This binder is an antibody Fv, a heavy-chain and light-chain variable domain pair, aimed at an acylphosphatase from Alteromonadales, a small enzyme of the family that hydrolyses acylphosphates. Residues are numbered sequentially along each chain as shown.

Target sequence: MKQLMVKVSGKVQGVWFRATTQRQARALGVTGYVRNLDDGSVEILAQGGDQPVQQLIDWAHQGSANAQVAEVLVSDYDGSDLYLDFEIDER

Starting design: VH: EVQLVESGGGLVQPGGSLRLSCAASGFTISKIPIHWVRQAPGKGLEWVASINLAEGFIYYADSVKGRFTISADTSKNTAYLQMNSLRAEDTAVYYCARADKSTPNYNPNFFAYWGQGTLVTVSS VL: DIQMTQSPSSLSASVGDRVTITCRASQSIGNDLAWYQQKPGKAPKLLIYSASSLYSGVPSRFSGSRSGTDFTLTISSLQPEDFATYYCQQGGDGPTPTTFGQGTKVEIK

The predicted pose of the binder on its target:
Amino acid sequence: MKQLMVKVSGKVQGVWFRATTQRQARALGVTGYVRNLDDGSVEILAQGGDQPVQQLIDWAHQGSANAQVAEVLVSDYDGSDLYLDFEIDER
Amino acid sequence: EVQLVESGGGLVQPGGSLRLSCAASGFTISKIPIHWVRQAPGKGLEWVASINLAEGFIYYADSVKGRFTISADTSKNTAYLQMNSLRAEDTAVYYCARADKSTPNYNPNFFAYWGQGTLVTVSS
Amino acid sequence: DIQMTQSPSSLSASVGDRVTITCRASQSIGNDLAWYQQKPGKAPKLLIYSASSLYSGVPSRFSGSRSGTDFTLTISSLQPEDFATYYCQQGGDGPTPTTFGQGTKVEIK
């Protein structure tokens, strides 16, 4: 089971990026969350099998139709939360 | 020239139904999200529903979920709001709106273009 | 949902006055805020988008700014055509519903 934090920067807020991420994650069986950050980037927690998680990260380089993704940064998830679905986190 | 024209408003009893139309010209509704925003008499603006045909998403305000259905007919370049189980608090002027895609840092929820509005009155 | 608290609810001013209207977001929204002008019986008109960007065709006496979750619309020298109700809006994007402030009515003194 792979658990990764992903930070997506560029023109990624206000372009339905979070909605599209949730749809992609659910179709892949990836759990976790997506949320907007104050610096204008989007944060993704991706939990699942190695291949589904990698496929979601690969998709994140393209993003939603009107997104302009500049960078996708991946790191290990150091927390203990385990998600049963893929959520949009409005915090 | 971008234009949005709402129609279908009128007087309806509580529990009744109406269908609003938003006829679009000067652009193709399959390429840009269309939104419904309402304003009760003497009150502020309230977002109601959005349809994003390009990405295949539909969203509703909590106050209308399960009662209202947003849809579109691309052959007529027209969006619709089907309103069922109407309540007195649904009384408002209903606007359709869209953003200006040519703006820097485009956000589809900043509404540059609005129709004239259509009045829905729900009263016994 | 993100609540937008707009103040004041109304104000009276004279032509030539500097007018300031504020909105506070209930949580961080970055620059995802717009300002609208609405006159009675008319649809709203977009003035400012992305907190501080002037929409095409809007007079330069209108400006917007942000400090944290506090947003300000300023009219530097009020004109007769500026007497209207003003709304702020946080943009959202589908899963986050877009929401408006309650409005500020600007009236002739």
């Amino acid at each position: 089971m792979k658990q990764l934090m992903v930070k997506v920067s560029g023109k990624v807020q206000g372009v339905w990026f979070r909605a599209t991420t949730q749809r992609q994650a659910r179709a892949l069986g990836v759990t976790g969350y997506v949320r907007n950050l104050d610096d204008g980037s989007v944060e993704i927690l991706a939990q699942g099998g190695d291949q589904p998680v990698q496929q979601l990260i690969d998709w994140a380089h393209q993003g939603s139709a009107n997104a302009q993704v500049a960078e996708v940064l991946v790191s290990d998830y150091d927390g203990s939360d385990l998600y049963l679905d893929f959520e949009i986190d409005e915090r | 020239e971008v234009q949005l024209v709402e129609s279908g408003g009128g007087l309806v009893q509580p529990g009744g139904s109406l269908r609003l139309s938003c006829a679009a010209s000067g652009f193709t509704i399959s390429k840009i999200p269309i939104h419904w925003v309402r304003q009760a008499p003497g009150k502020g603006l309230e977002w109601v529903a959005s349809i994003n045909l390009a990405e295949g998403f539909i969203y509703y305000a909590d106050s209308v979920k399960g009662r209202f259905t947003i849809s579109a007919d691309t052959s007529k370049n027209t969006a619709y709001l089907q309103m069922n189980s109407l309540r007195a608090e649904d009384t408002a002027v209903y606007y359709c709106a869209r953003a200006d895609k040519s703006t820097p840092n485009y956000n589809p929820n900043f509404f540059a273009y609005w129709g004239q509005g259509t009045l829905v009155t729900v009263s016994s | 949902d993100i609540q937008m608290t707009q103040s004041p609810s109304s104000l009276s001013a004279s032509v030539g006055d500097r007018v300031t209207i504020t909105c506070r977001a209930s949580q961080s929204i970055g620059n995802d805020l717009a300002w609208y002008q609405q006159k009675p019986g008319k649809a709203p008109k977009l003035l400012i988008y992305s907190a501080s960007s002037l929409y095409s065709g809007v007079p330069s006496r209108f400006s917007g700014s942000r400090s944290g979750t506090d947003f300000t619309l300023t009219i530097s020298s009020l004109q007769p055509e500026d007497f209207a109700t003003y709304y702020c809006q946080q943009g959202g994007d589908g899963p986050t519903p877009t929401t408006f402030g309650q409005g500020t009515k600007v009236e002739i003194k």

The starting design sits over a target loop running from K11 to W16 and the helix that follows it, F17 to R23. The target's W16 is the central feature: heavy-chain N52, F57 and Y59, all in CDR-H2, pack against it. Nearby, heavy-chain E55 hydrogen-bonds to the target's T20 and to the backbone of A65. Heavy-chain Y106, in CDR-H3, reaches K11 and N66. On the light chain, CDR-L3 covers the target's R18: D93 forms a salt bridge with it, T96 a hydrogen bond, and P95 rests on A19 and I88. CDR-L1 adds hydrogen bonds from Q27 to the backbone of E90 and from S28 to D38.

Everything that follows is computed, not measured: a model predicts each structure, and its own rating of the interface, rather than a laboratory assay, decides how each variant ranks.

## Heavy-chain P108→D

Heavy-chain P108 lies in CDR-H3, at the edge of the target's G14 and W16, with only marginal contact to either. The mutation replaces a rigid, uncharged ring with a short acidic side chain.

The variant ranks better than the starting design and becomes the current lead. D108 now pairs backbone to backbone with the target's G14, and it both hydrogen-bonds to W16 and packs against it. The likely reason is that a small polar residue can engage this loop where proline could not.

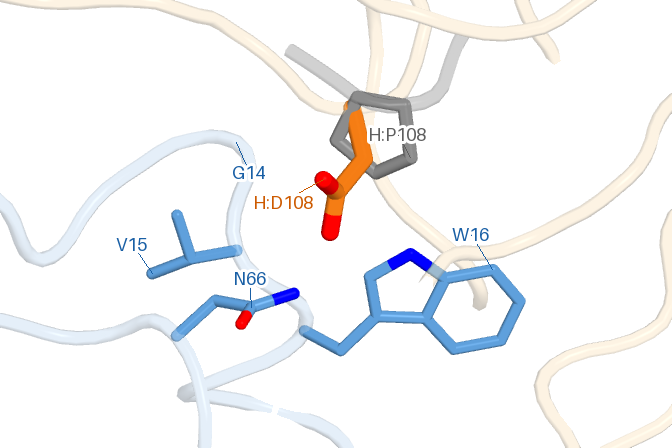
Heavy-chain P108→D beside the target's G14, V15, W16 and N66, with the old side chain in gray, the new one in orange and the target's residues in blue. Each close-up shows one of several predicted models, with close polar atoms joined by dashes; the text follows the consensus of the predictions, so the two can differ.

## Light-chain P95→D

Light-chain P95, in CDR-L3, makes nonpolar contact with the target's A19 and I88. The mutation puts a negative charge there, close to the target's R18.

This variant also ranks better, so D95 joins D108 in the current lead. D95 gives up A19 but keeps I88, and it forms a salt bridge with R18. Its neighbor D93 gains hydrogen bonds to N36 and to the backbone of V15, while light-chain S28 loses its bond to D38. Opposite charges probably account for much of the gain, since R18 now has a second acid beside it.

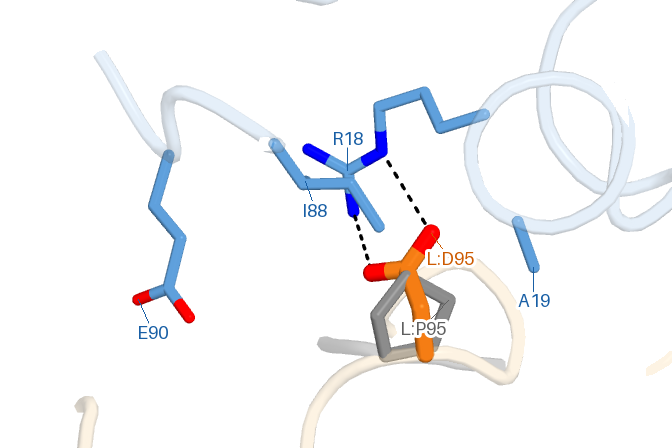
Light-chain P95→D near the target's R18, A19, I88 and E90.

## Light-chain G94→M

Light-chain G94 sits between the two acids of CDR-L3 and only grazes the target's W16. Methionine would add a long, flexible, nonpolar side chain.

The variant ranks worse than the current lead, which stays as it was. M94 does pack against W16, but heavy-chain S50 loses its own contact with that residue. Added bulk at a tight spot may cost more than the new contact returns.

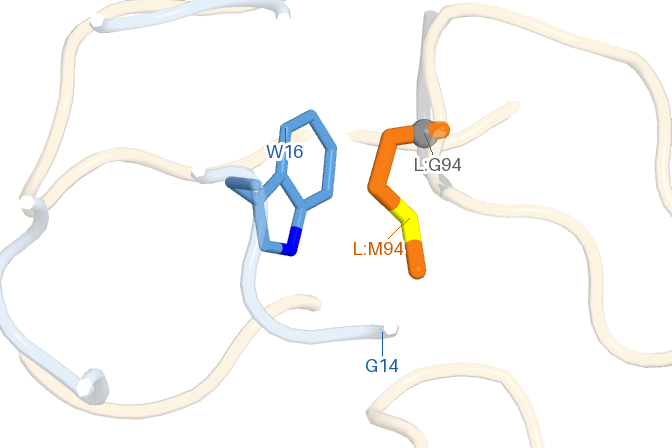
Light-chain G94→M facing the target's G14 and W16.

## Heavy-chain E55→W with light-chain I29→L

Two mutations come together here. Heavy-chain E55, in CDR-H2, forms a salt bridge with the target's R23, bonds to it through its backbone as well, and also hydrogen-bonds to the backbone of A65 while packing against S64 and A65. Light-chain I29, in CDR-L1, offers a backbone hydrogen bond to the target's R91.

The pair ranks far worse, and the current lead is kept. W55 lies against T20, S64 and A65 and retains the backbone bond to R23, but the salt bridge is gone. L29 has no steady contact with the target. Losing the negative charge opposite R23 is a plausible cause, though the two mutations cannot be separated.

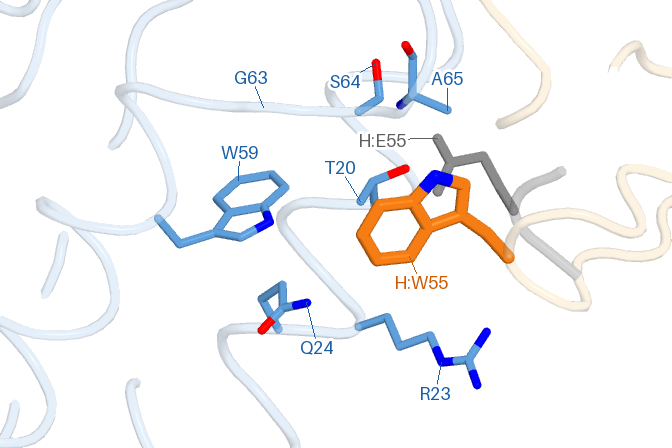
Heavy-chain E55→W among the target's T20, R23, Q24, W59, G63, S64 and A65.

## Light-chain G94→L

The glycine at light-chain 94, still at the margin of the target's W16, is now exchanged for leucine, which is nonpolar like methionine but branched.

This variant ranks far worse than the current lead, which is unchanged. L94 packs against W16, much as methionine did, while D93 loses its hydrogen bond to the backbone of that same residue. Again, the extra bulk seems to disturb neighbors that were already well placed.

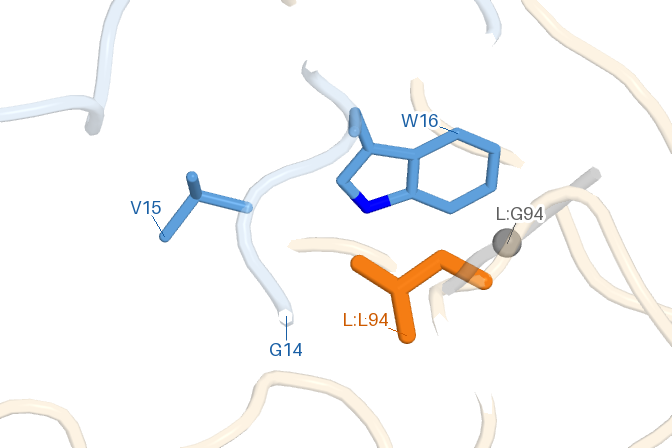
Light-chain G94→L by the target's G14, V15 and W16.

## Heavy-chain D108→G

In the current lead, heavy-chain D108 pairs backbone to backbone with the target's G14 and packs against W16. Glycine removes the side chain altogether.

The variant ranks worse, so D108 stays. G108 keeps the backbone pairing with G14 but no longer packs against W16, and heavy-chain Y106 loses its contacts with K11. This suggests that the aspartate side chain, and not just the backbone, contributes here.

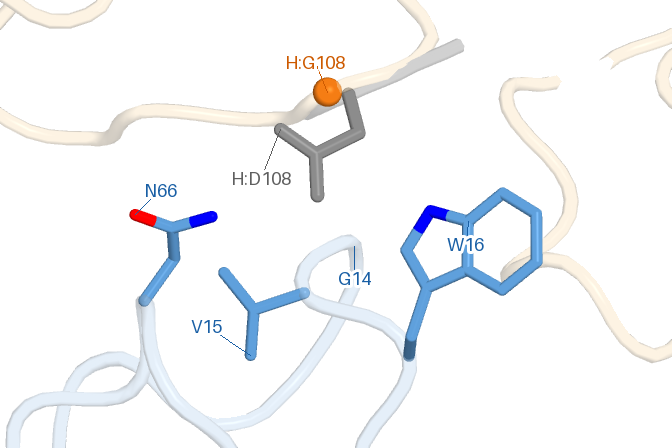
Heavy-chain D108→G alongside the target's G14, V15, W16 and N66.

## Light-chain G94→S

Light-chain G94 is next changed to serine, a small polar residue. The glycine it replaces has little more than marginal contact with W16.

The result ranks worse, and the current lead carries on with glycine. S94 hydrogen-bonds to the backbone of the target's R18 and A19 and packs against both. In the same model, D95 loses its salt bridge with R18 and D93 its bond to the backbone of V15. The new contacts probably come at the expense of stronger charged ones.

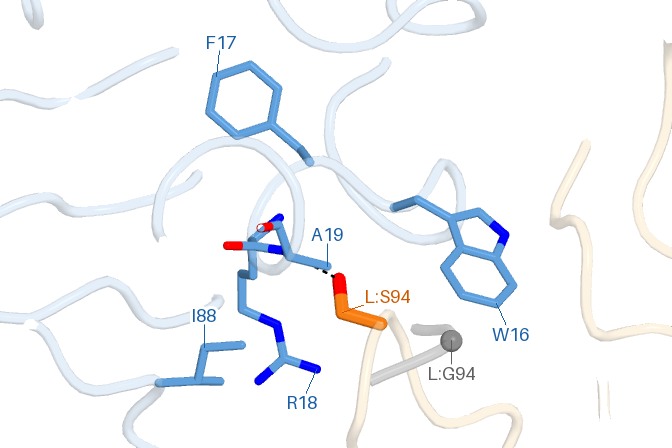
Light-chain G94→S near the target's W16, F17, R18, A19 and I88.

## Heavy-chain F57→Y with heavy-chain D108→N

Heavy-chain F57, in CDR-H2, packs against the target's W16, A19, T20 and R23. D108 holds the G14 and W16 contacts already described. This variant adds a hydroxyl group to the first and removes the charge from the second.

It ranks far worse than the current lead, which remains in place. The model cannot settle on a reliable position for either new residue, so there are no contacts from which to explain the drop, and the pair does not show which mutation matters more.

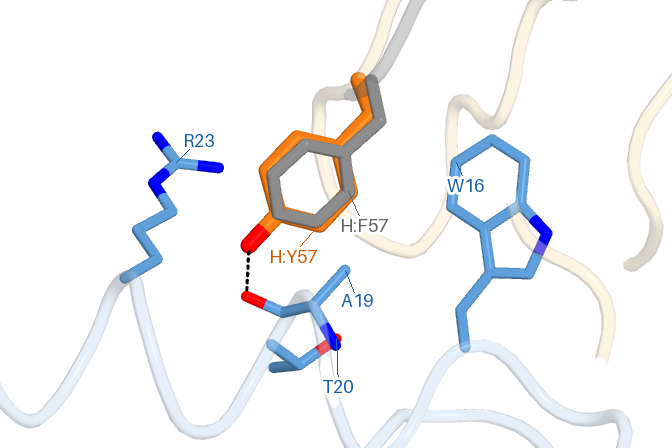
Heavy-chain F57→Y against the target's W16, A19, T20 and R23.

## Heavy-chain P33→S

Heavy-chain P33, in CDR-H1, packs against the target's W16. Serine is smaller and polar.

The variant ranks worse, and P33 is retained. S33 hydrogen-bonds to W16 instead of packing against it, and heavy-chain S50 also loses its packing there. Beside a large aromatic side chain, the nonpolar surface of proline is probably worth more than one added hydrogen bond.

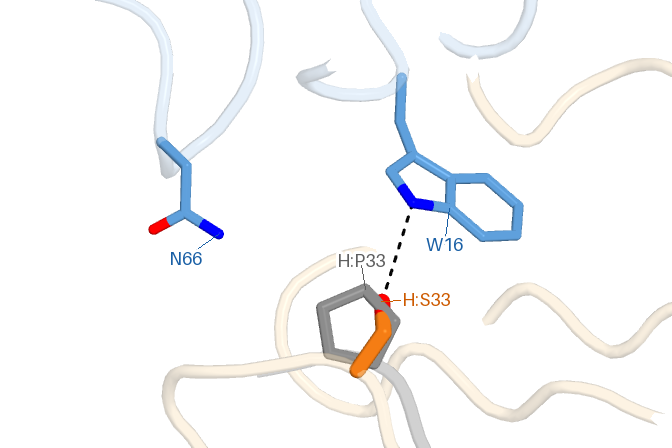
Heavy-chain P33→S next to the target's W16 and N66.

## Heavy-chain D108→R

Heavy-chain D108, paired with the target's G14 and resting on W16, is now replaced by arginine, which is much longer and carries the opposite charge.

This ranks far worse, leaving the current lead untouched. R108 has no dependable predicted placement, so the contacts cannot say why. Its size and its positive charge are both possible culprits.

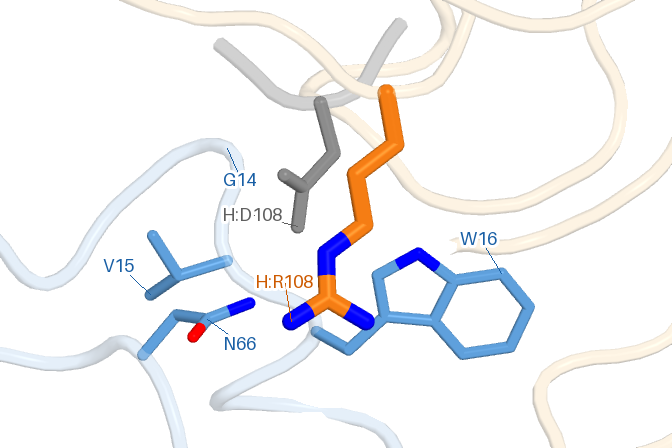
Heavy-chain D108→R near the target's G14, V15, W16 and N66.

## Heavy-chain F57→Y

Here the tyrosine mutation is tried by itself. In the current lead, F57 still packs against the target's W16, A19, T20 and R23.

Alone, it ranks far worse, and F57 stays. Y57 keeps its packing against W16, A19 and R23, loses T20, and gains hydrogen bonds to R23 and to the backbone of A19. On paper that is a richer set of contacts, so the contacts do not explain the result.

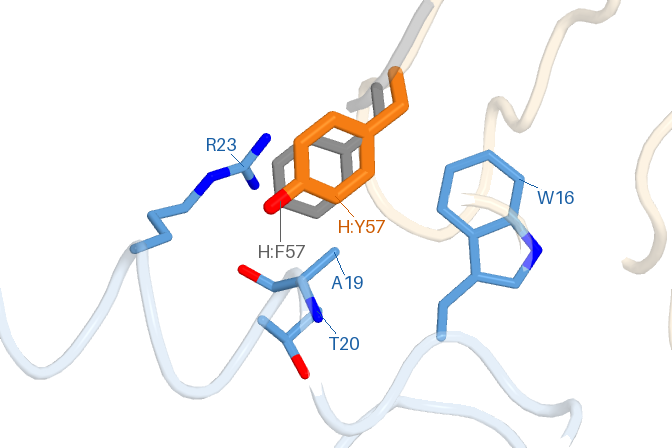
Heavy-chain F57→Y alone, with the target's W16, A19, T20 and R23.

## Light-chain T96→D

Light-chain T96, in CDR-L3, lies at the fringe of the target's R18 and E90 in the current lead. Aspartate would place a third acid near R18.

The variant ranks worse, so threonine is kept. D96 does form a salt bridge with R18, but it also brings its negative charge close to that of E90. D95 stops packing against R18, and Y106 loses its backbone bond to K11. Repulsion from E90 likely offsets the attraction to R18.

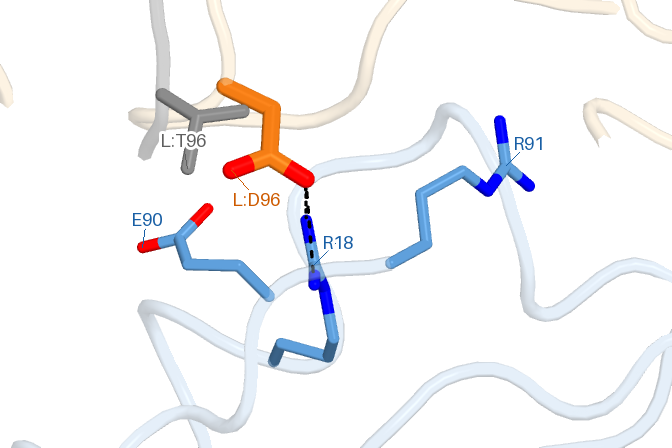
Light-chain T96→D between the target's R18, E90 and R91.

## Heavy-chain F57→L with heavy-chain Y106→F

Two heavy-chain positions change together. F57 has the packing contacts described above. Y106, in CDR-H3, bonds through its backbone to the target's K11 and packs against K11 and V15. Leucine is smaller than phenylalanine and not aromatic; phenylalanine is tyrosine without its hydroxyl.

The pair ranks better and becomes the current lead, now with L57, F106, D108 and light-chain D95. L57 touches only W16 and A19, yet heavy-chain Y59 gains A19 and E55 gains T20. F106 keeps its earlier contacts and adds packing against N66. Neighbors may be making up for the smaller L57, but the share owed to each mutation is unknown.

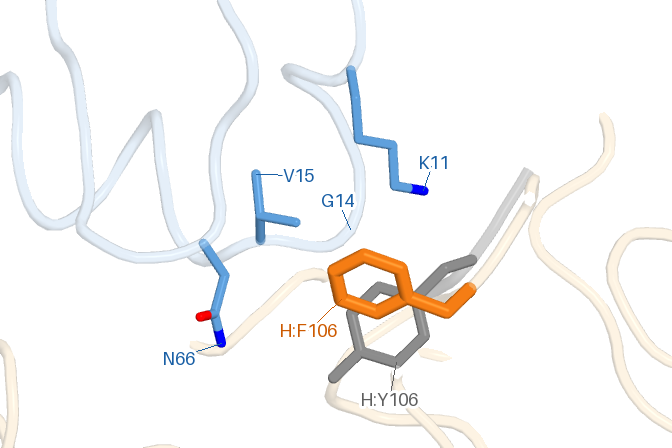
Heavy-chain Y106→F beside the target's K11, G14, V15 and N66.

## Heavy-chain D108→P with light-chain G92→A

This variant returns proline to heavy-chain 108 and adds a methyl group at light-chain 92. In the current lead, D108 pairs with the backbone of the target's G14, packs against W16 and hydrogen-bonds to N66. G92, in CDR-L3, has only slight contact with R18.

It ranks far worse, and both original residues stay. Neither P108 nor A92 is placed with confidence. Loss of the D108 contacts would fit the drop, but the role of A92 cannot be ruled out.

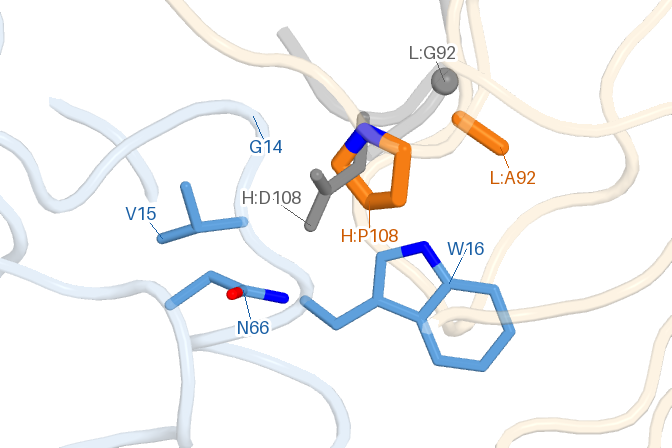
Heavy-chain D108→P and light-chain G92→A, with the target's G14, V15, W16 and N66.

## Light-chain D93→N

Light-chain D93 is the busiest residue of CDR-L3. It forms a salt bridge with the target's R18, hydrogen-bonds to N36 and to the backbone of G14, V15 and W16, and packs against G14. Asparagine is nearly the same size but uncharged.

The variant ranks far worse, and D93 is kept. N93 retains only a bond from its own backbone to N36, and heavy-chain F106 loses its contacts with K11, V15 and N66. The missing charge opposite R18 is the most likely reason.

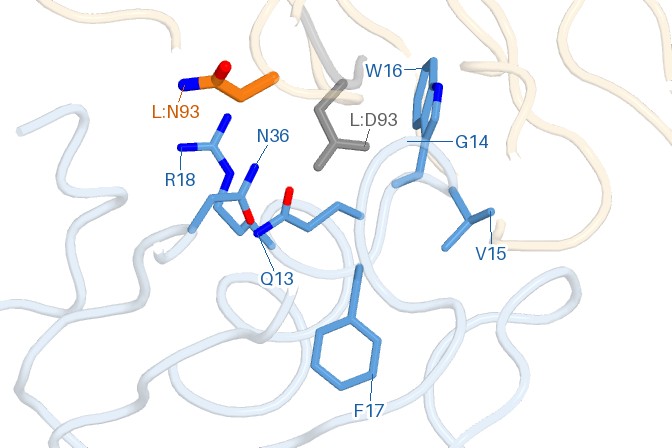
Light-chain D93→N amid the target's Q13, G14, V15, W16, F17, R18 and N36.

## The resulting design

The best design overall carries heavy-chain F57→L, Y106→F and P108→D with light-chain P95→D. It ranks far better than the starting design, and its interface is predicted with confidence.

Final design: VH: EVQLVESGGGLVQPGGSLRLSCAASGFTISKIPIHWVRQAPGKGLEWVASINLAEGLIYYADSVKGRFTISADTSKNTAYLQMNSLRAEDTAVYYCARADKSTPNFNDNFFAYWGQGTLVTVSS VL: DIQMTQSPSSLSASVGDRVTITCRASQSIGNDLAWYQQKPGKAPKLLIYSASSLYSGVPSRFSGSRSGTDFTLTISSLQPEDFATYYCQQGGDGDTPTTFGQGTKVEIK

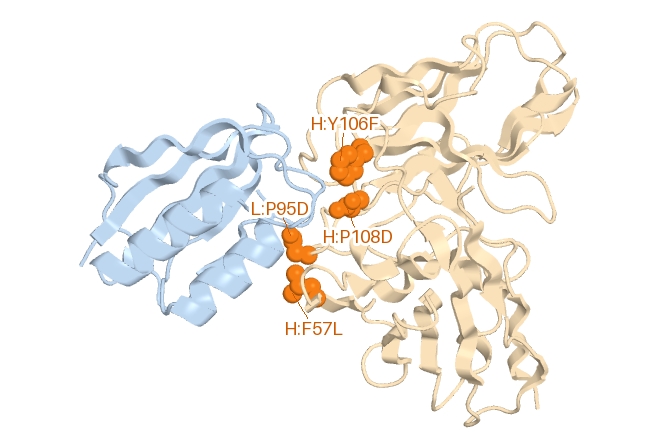
The whole complex, target in pale blue and binder in pale orange, with the side chains that differ from the starting design as orange spheres.

## What this target asks of a binder

The predictions favor acids around the target's R18. Light-chain D93 should keep its charge, since asparagine ranks far worse, and at 95 aspartate ranks better than proline. More acid is not always better: at 96, close to E90, threonine is preferred to aspartate.

The target's W16 calls for close, mostly nonpolar packing. Proline at heavy-chain 33 is favored over serine. At 57, tyrosine is disfavored even alone, while leucine is favored only as part of a pair with F106, so neither deserves sole credit.

At heavy-chain 108, beside G14 and W16, aspartate is the best choice tried. It outranks proline and glycine in single changes, and arginine fares far worse; asparagine was tried only alongside F57→Y, so its own effect is unclear. Light-chain 94 should stay glycine, as serine, methionine and leucine all rank lower despite gaining contacts. Heavy-chain E55, facing R23, looks worth keeping, though its replacement was tested only together with another mutation.

The broader lesson is that a new contact is no guarantee of a better interface. Here the predictions favor small, well-placed acids and snug packing, and disfavor bulk or charge that upsets the neighbors.